Nanobody mutations against a VOC domain-containing protein

An isoleucine on a target loop lies at the heart of this site, with two aromatic side chains of the starting nanobody resting against it. Around it are hydrophobic helix residues, several glutamates and glycine-rich loops.

Target, a VOC domain-containing protein: MRIDLVTIVVEEYDPAIEFFTELLGFDLVEDSPSLTNDGRPKRWVVVRPPGAETGILLARADGEGQGVAVGNQVAGRVGFFLQVDHFDTAYERMVAAGVEFVTSPRTEPYGRVAVFLDIAGNRWDLLGPA

Starting nanobody: QVQLVESGGGLVQPGGSLRLSCVASGFTFDDHRSNWFRQAPGKEREFVAGVLKNGRFTYYADSVKGRFTVSRDDAKNTVYLQMNSLKPEDTGVYYCKRLDVELQEHLWGQGTQVTVSS

Folding the sequences together gives this model.
């Protein structure tokens, strides 16, 4: 048993796909046409870290109620944890690509950590060995 | 506490250009992303363009890519939308939207009207 997908609510599909693939290095594993329950066009978009089983479903906010959740779906807490094999390499690459970090790297008993924002504004831990 | 005010809208002929401004008061842009949205009469508000705080990642809806450019001037707390090669389909009210990640609030401006017509 595993969590198969975690949803991130975004403003628009293609900018979010670009962020996750180009800036974070995830794979685009699905991008298919779909319909809302009331028949309006939407897309089924899944991005996933290389070699991972769990993916991220990128869901475009539909209506004003979902729009307020963009960047706020975990109430400003760190909601996502990205483990990498080489922290400093990943950190430097992500900074050079334009990823917004809200903390500087620090060393903790569990490894190196820094907090970054995804394209929606949600907080993530970047984690890994030095 | 933070207010966003858009300006620079107007009436322009197809193929013309406009530059929109979004001025923030009470805060700086160094920690927040800024997005532009537009709304045509009878339609839902749609995403146009955005920029992250460091200015290095900009992103655009397909319908405006190559024609519109978003930029920022932190000294003036202002985000710009340069709109070139305007089409009648670009007509609408343009809104600036900002996520205040510390307050966990989305802030909207009141909008500026852009009309592209002969």
């Amino acid at each position: 048993m595993r969590i198969d997908l975690v949803t991130i609510v975004v403003e628009e599909y293609d900018p979010a796909i670009e962020f996750f693939t180009e800036l974070l290095g995830f794979d685009l594993v699905e991008d298919s046409p779909s319909l809302t329950n009331d028949g309006r066009p939407k897309r089924w978009v899944v991005v996933r870290p290389p070699g991972a089983e769990t993916g991220i479903l990128l869901a475009r906010a539909d209506g004003e109620g979902q729009g307020v959740a963009v960047g706020n779906q975990v109430a400003g807490r760190v909601g996502f944890f990205l483990q990498v094999d080489h922290f400093d390499t990943a950190y430097e690459r992500m900074v050079a690509a334009g990823v917004e970090f809200v903390t500087s790297p620090r060393t903790e008993p569990y490894g190196r950590v820094a907090v970054f924002l995804d394209i929606a504004g949600n907080r993530w831990d970047l984690l890994g060995p030095a | 506490q933070v207010q966003l005010v858009e300006s620079g809208g107007g009436l322009v002929q197809p193929g013309g250009s406009l530059r929109l401004s979004c001025v923030a008061s009470g805060f700086t842009f160094d920690d927040h992303r800024s997005n532009w949205f537009r709304q045509a009469p009878g339609k839902e508000r749609e995403f146009v363009a955005g920029v992250l705080k460091n200015g290095r990642f900009t992103y655009y809806a397909d319908s405006v890519k190559g024609r519109f450019t978003v930029s920022r001037d932190d000294a003036k707390n202002t985000v710009y939308l340069q709109m070139n090669s305007l089409k009648p389909e670009d007509t609408g009210v343009y809104y600036c939207k900002r996520l205040d990640v510390e307050l966990q609030e989305h802030l909207w401006g009141q909008g500026t009207q852009v009309t592209v017509s002969s």

Nothing here is measured in the lab: a model computes both the structures and the outcomes. Numbering is sequential along each chain, with no antibody scheme. All mutations are in the nanobody, and each mutant is built on and compared with the best design so far.

Mutant 1. The Tyr59→Trp + Lys97→Arg + His106→Asn variant is predicted to bind far less strongly. In the starting design, Tyr59 of CDR2 lies against target Pro15 and Ile119. In CDR3, Lys97 forms a salt bridge with target Glu11, and His106 sits on target Val68 and Val70. The mutant has no reliable pose, and the blame cannot be divided.

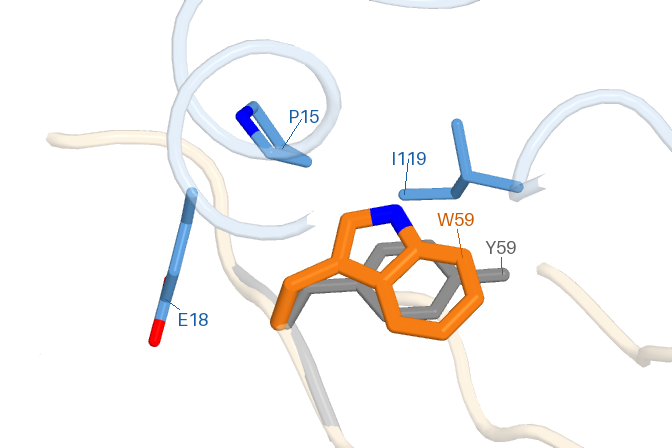
Tyr59→Trp overlaid on the earlier pose near target Pro15, Glu18 and Ile119, with the old side chain gray, the new one orange and target residues blue. In every panel, a dashed line is a polar contact in that particular model; the text goes by what most predictions agree on, which may be fewer bonds.

Mutant 2. Leu52→Arg is evaluated for its effect on binding, and the computed call is strongly unfavorable. Leu52 of CDR2 rests against target Glu100, which might seem to invite a positive charge, yet the model cannot place the mutant with confidence. Target Phe19, Leu23 and Ile119 are also nearby, and such hydrophobic surroundings may suit arginine poorly.

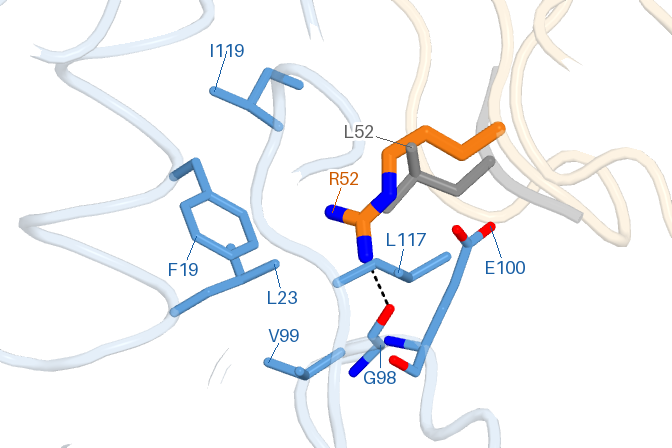
Leu52→Arg among target Phe19, Leu23, Glu100 and Ile119.

Mutant 3. With Leu99→Arg, affinity is expected to decrease. Leu99 of CDR3 only grazes the target, whereas arginine hydrogen-bonds to target Asn72 and the backbones of Gly71 and Gly121. However, framework Phe37 loses target Glu11 and Phe47 loses target Pro15, so the longer side chain may gain its bonds at the expense of the overall fit.

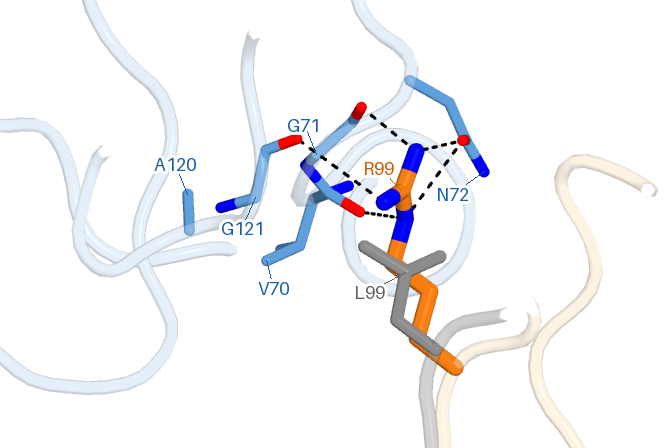
Leu99→Arg beside target Gly71, Asn72 and Gly121.

Mutant 4. The Arg33→His + Lys53→Arg + Val101→Thr variant is predicted to bind more strongly, and becomes the best design so far. In CDR1, His33 gives up arginine's salt bridge to target Glu100, keeps a hydrogen bond to the Asp118 backbone and packs against Ile119. In CDR2, Arg53 takes over that bridge and reaches target Leu117, though it nears the like-charged Arg123. In CDR3, Thr101 stays on target Leu117 and adds a backbone hydrogen bond with Arg123. Handing over the bridge may improve the fit, but no single mutation can be credited.

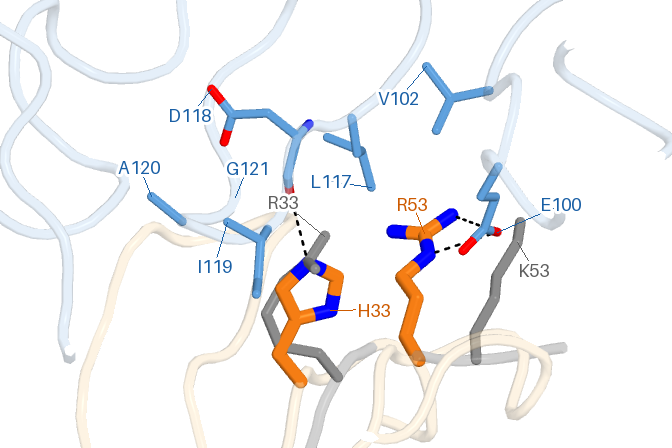
Arg33→His and Lys53→Arg near target Glu100, Leu117, Asp118 and Ile119.

Mutant 5. For Phe57→Glu, the computed call is strongly unfavorable. Phe57 of CDR2 covers target Glu18, Phe19 and Leu23, and no dependable pose emerges without it. Glutamate presumably fails to cover the hydrophobic patch and also brings a negative charge next to Glu18.

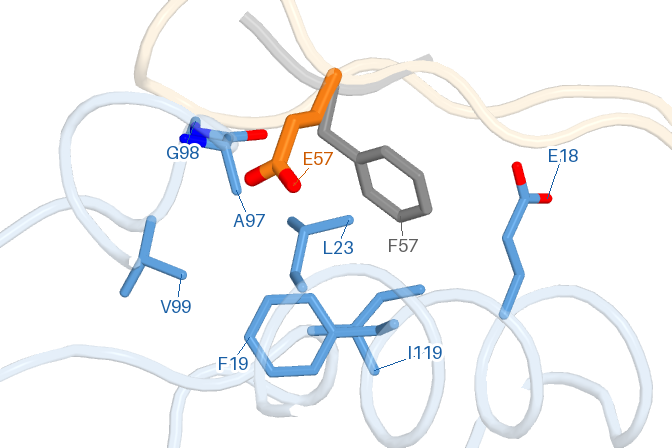
Phe57→Glu overlaid on the earlier pose near target Glu18, Phe19 and Leu23.

Mutant 6. With Leu52→Phe + Leu99→Tyr, affinity is expected to fall. Phe52 touches target Phe19 and Ile119, as leucine does at this stage, and Tyr99 adds hydrogen bonds to target Gly71 and Asn72. Nanobody His32 gains target Glu100 and Leu117, but His33 loses its bond to Asp118 and Arg53 leaves Leu117. Either larger side chain could be displacing its neighbors.

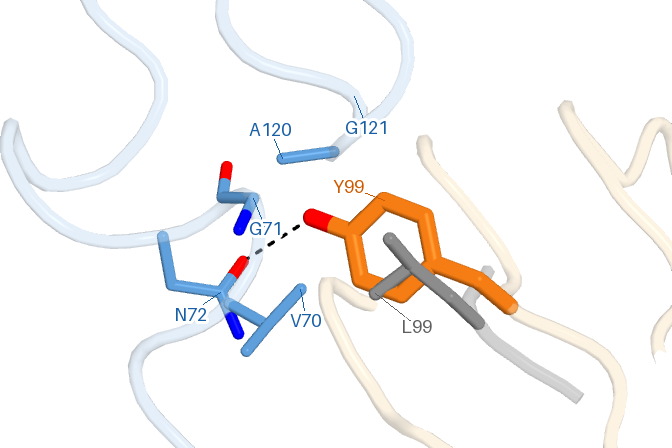
Leu99→Tyr beside target Val70, Gly71 and Asn72.

Mutant 7. The His32→Tyr variant is predicted to bind more strongly and is carried forward. Neither residue at this CDR1 position touches the target consistently, and the only contact change is that Thr101 leaves target Leu117. The contacts do not explain the gain.

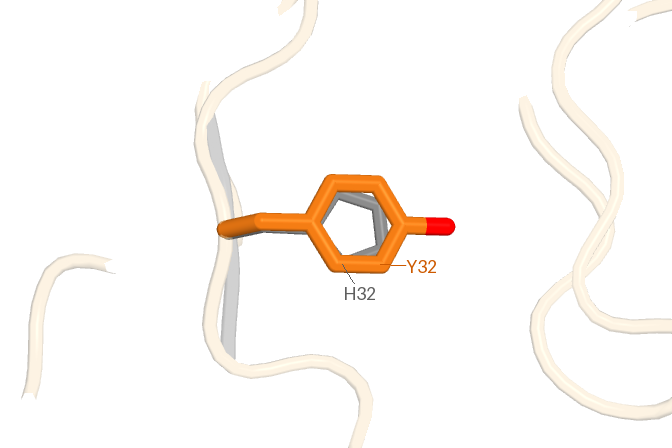
His32→Tyr, with no target residue close enough to draw.

Mutant 8. Asp30→Ser + Leu103→Thr receives a favorable computed call, and both mutations are kept. These positions, in CDR1 and CDR3, have no lasting target contact before or after. Removing a negative charge might help against an acidic site, but the contacts offer no explanation and neither mutation is tested alone.

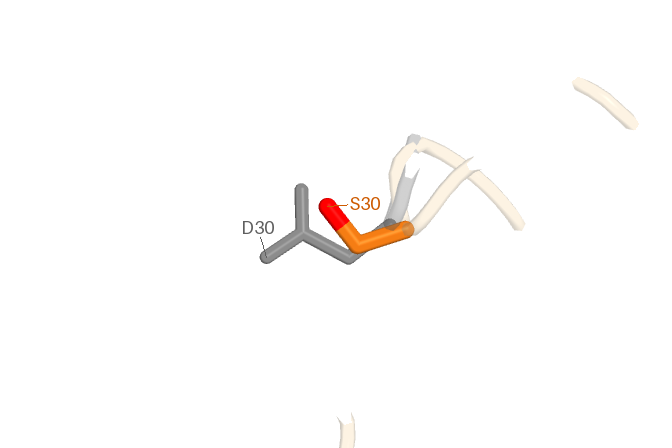
Asp30→Ser, with no target residue close enough to draw.

Mutant 9. With Arg56→Lys, affinity is expected to stay about the same, so arginine remains. Arg56 of CDR2 hydrogen-bonds to the backbones of target Val95 and Ala96 and leans on Gly98. Lysine keeps only the Gly98 contact, while nanobody Leu99 settles against target Val70. The two hydrogen bonds appear dispensable.

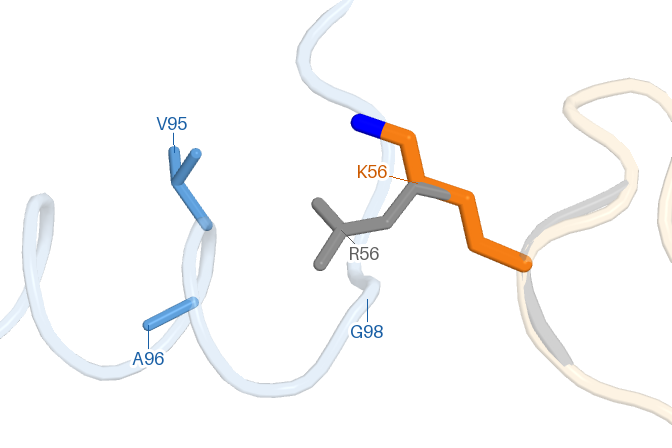
Arg56→Lys near target Val95, Ala96 and Gly98.

Mutant 10. The Asn54→Phe + Tyr59→Arg variant is predicted to bind much less strongly, and its pose is uncertain. Asn54 of CDR2 hydrogen-bonds to the backbone of target Gly98, which a phenylalanine side chain cannot do. Arginine replaces the ring lying on target Pro15 and Ile119 with a flexible, charged chain. Either change could account for the drop.

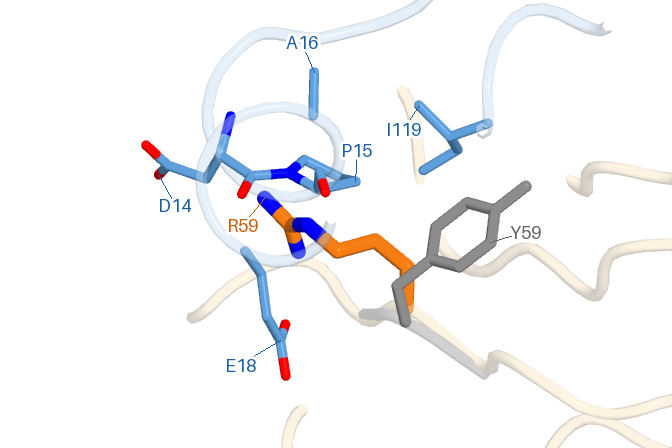
Tyr59→Arg overlaid on the earlier pose near target Asp14, Pro15, Glu18 and Ile119.

Mutant 11. For Arg56→Lys + Tyr59→Asn, the computed call is strongly unfavorable. The nanobody shifts on the target, neither new residue holds a contact, and His33 comes off target Ile119. Since Arg56→Lys alone is neutral, Tyr59→Asn is the likely cause. Asparagine is probably too small and polar to cover target Pro15 and Ile119.

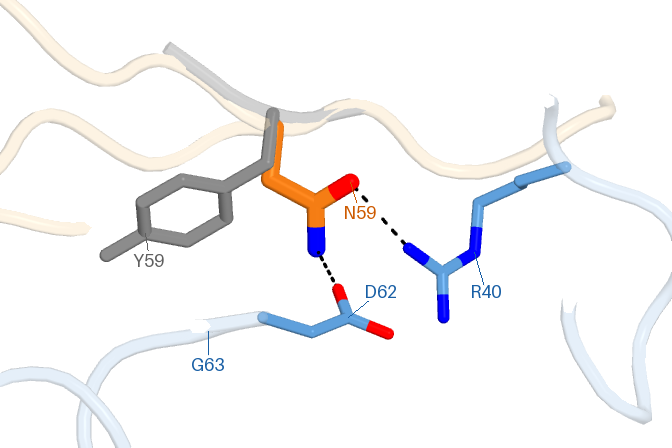
Tyr59→Asn, with the old nanobody overlaid on the new pose, near target Arg40, Asp62 and Gly63.

Mutant 12. With Asn35→Ile + His106→Tyr, affinity is expected to drop sharply, and the model finds no convincing pose. Asn35 of CDR1 only brushes target Glu11. His106 does more, hydrogen-bonding to the backbones of target Gly67 and Val70 while resting on Val68 and Val70. Tyrosine may be too long for that arrangement, although Ile35 could also be responsible.

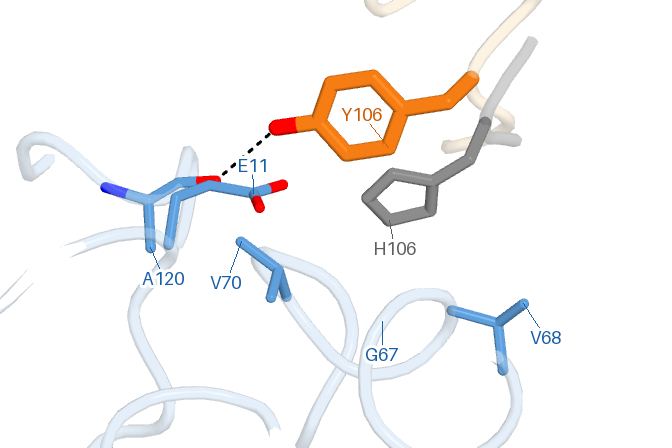
His106→Tyr near target Gly67, Val68 and Val70.

Mutant 13. The Phe29→Ser + His33→Phe + Glu102→Asp variant is predicted to bind far less strongly. Position 29 in CDR1 has no stable target contact either way. Phe33 trades target Asp118 and Ile119 for Glu11, Val70 and Ala120, and the shorter Asp102 in CDR3 loses the salt bridge to target Arg123. Tyr32 moves onto target Leu117 and Asp118, while Arg53 loses its packing on Glu100 and Leu117. The center of the interface seems to rearrange for the worse.

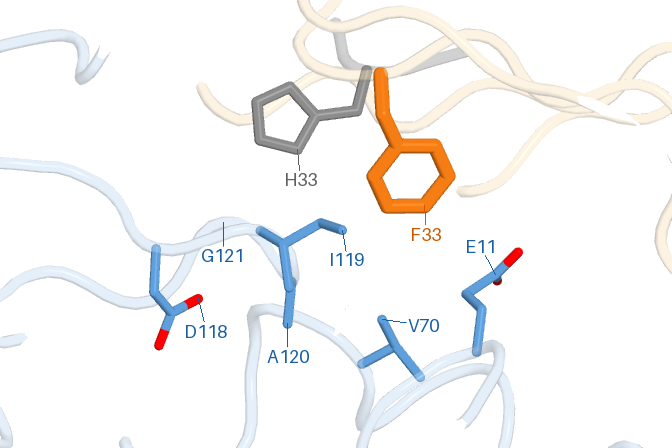
His33→Phe among target Glu11, Val70, Asp118, Ile119 and Ala120.

Mutant 14. Tyr59→Trp + Lys97→Arg draws a strongly unfavorable computed call. As in mutant 1, no reliable pose forms, this time with His106 intact. Tryptophan may be too bulky against target Pro15 and Ile119, or arginine may not reproduce lysine's fit against target Glu11. Both mutations conserve the general chemistry, which suggests that shape matters at one position or both.

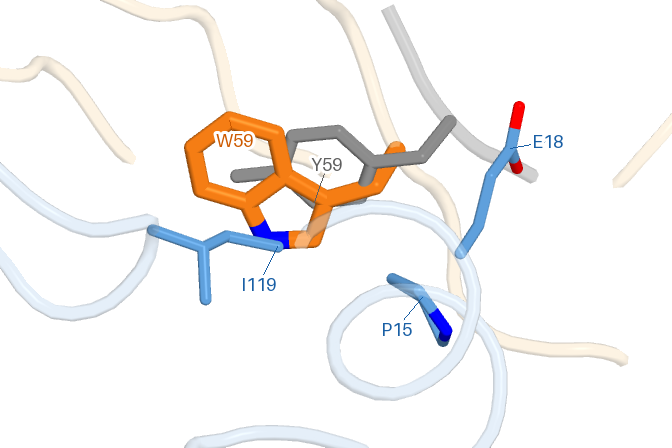
Tyr59→Trp overlaid on the earlier pose near target Pro15, Glu18 and Ile119.

Mutant 15. With His33→Tyr + Phe57→Val + Thr101→Gly, a large loss of affinity is expected, and the pose is unresolved. Tyrosine enlarges the residue that bonds to target Asp118, and glycine may loosen the CDR3 backbone that bonds to target Arg123. Valine is hydrophobic but probably too short to span target Phe19, Leu23 and Ile119. Their separate effects are unknown.

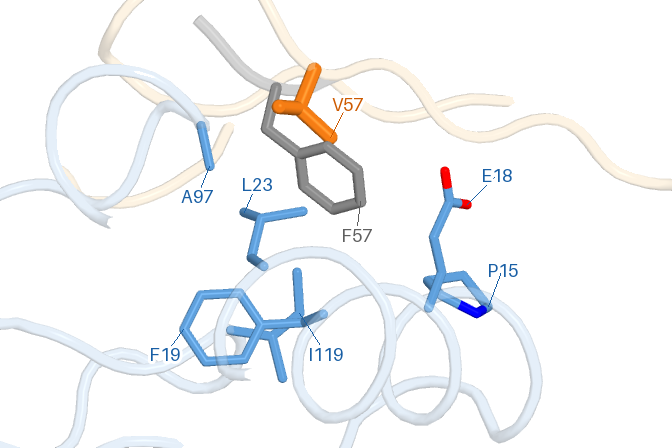
Phe57→Val overlaid on the earlier pose near target Glu18, Phe19, Leu23 and Ile119.

Mutant 16. The Arg53→Gln + Glu102→Tyr variant is predicted to bind much less strongly. Gln53 still touches target Glu100 and Leu117, but a hydrogen bond replaces the salt bridge. Tyr102 only skims target Arg123, and His33 switches its backbone partner from target Asp118 to Ile119. Losing two charge pairs together is a plausible explanation.

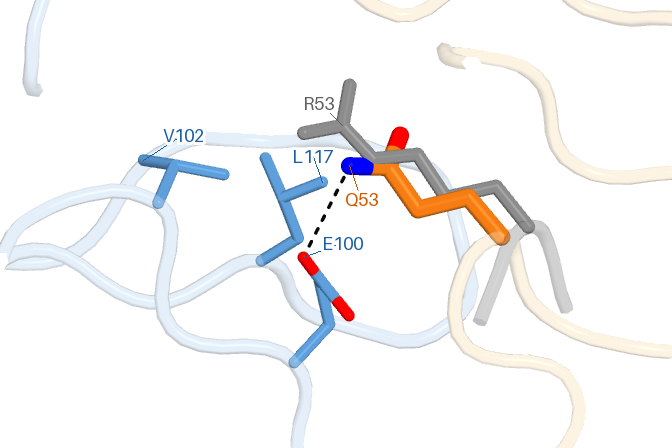
Arg53→Gln near target Glu100, Val102 and Leu117.

Mutant 17. For Asn35→Arg + Asn54→Ser + Leu99→Ile, the computed call is strongly unfavorable, with no trustworthy pose. Asn35 lies at the edge of target Glu11, and Leu99 lightly touches target Val70, Gly71, Ala120 and Gly121. Bulk at 35 or branching at 99 might crowd these spots, while Ser54 may fall short of the target Gly98 backbone. The cause remains open.

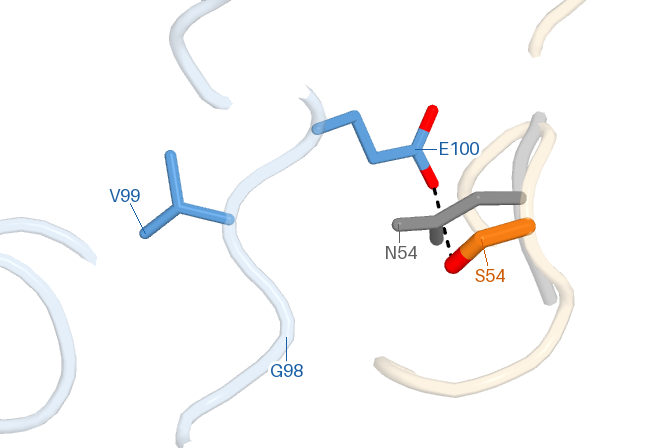
Asn54→Ser near target Gly98, Val99 and Glu100.

Mutant 18. With Arg53→His, affinity is expected to decrease. Histidine, shorter and mostly uncharged, loses the salt bridge to target Glu100 and the packing on Leu117, leaving a backbone hydrogen bond with Glu100. His33 and Leu52 pick up contacts with Glu100 but lose others, to target Asp118 and Phe19 among them. Arginine's reach and charge appear to outweigh its closeness to target Arg123.

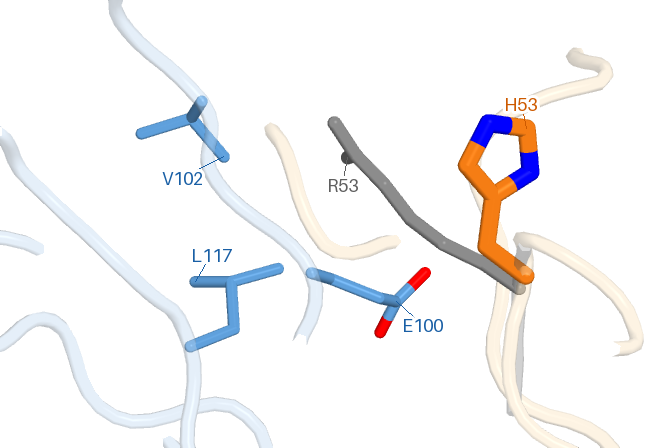
Arg53→His near target Glu100, Val102 and Leu117.

The best design overall is mutant 8, which carries Asp30→Ser + His32→Tyr + Arg33→His + Lys53→Arg + Val101→Thr + Leu103→Thr. It is predicted to bind far more strongly than the starting nanobody, and its interface is modelled with confidence.

Final nanobody: QVQLVESGGGLVQPGGSLRLSCVASGFTFSDYHSNWFRQAPGKEREFVAGVLRNGRFTYYADSVKGRFTVSRDDAKNTVYLQMNSLKPEDTGVYYCKRLDTETQEHLWGQGTQVTVSS

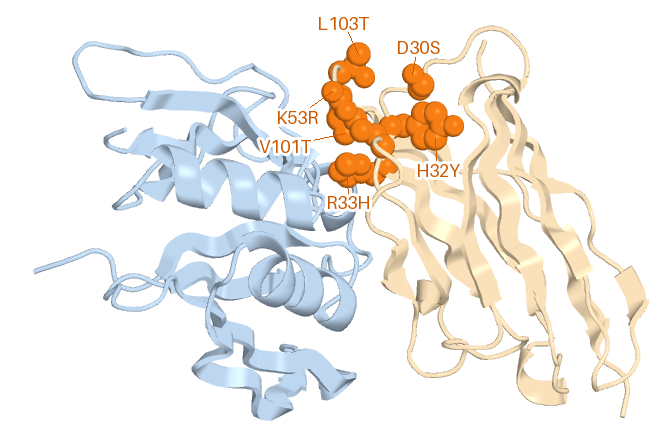
The final complex, with the target pale blue, the nanobody pale orange and side chains that differ from the start as orange spheres.

The predictions favor a binder that covers target Pro15, Phe19, Leu23 and Ile119 with well-fitted hydrophobic side chains: leucine at nanobody position 52, phenylalanine at 57 and tyrosine at 59. Around this patch they favor complementary charges, with Arg53 on target Glu100, Lys97 on target Glu11 and Glu102 on target Arg123. Compact polar residues, His33, Asn54 and His106, supply hydrogen bonds to the target backbone. Much of this rests on combined mutations, and the evidence from single changes is clearest for keeping positions 52, 53 and 57.

Position 56 accepts lysine as well as arginine, and the preference for Tyr32 and the Ser30 and Thr103 pair has no explanation in direct contacts. The predictions argue against putting charge on the hydrophobic patch, replacing its aromatic rings with small residues, giving up the salt bridges, or enlarging position 99 for the sake of extra hydrogen bonds.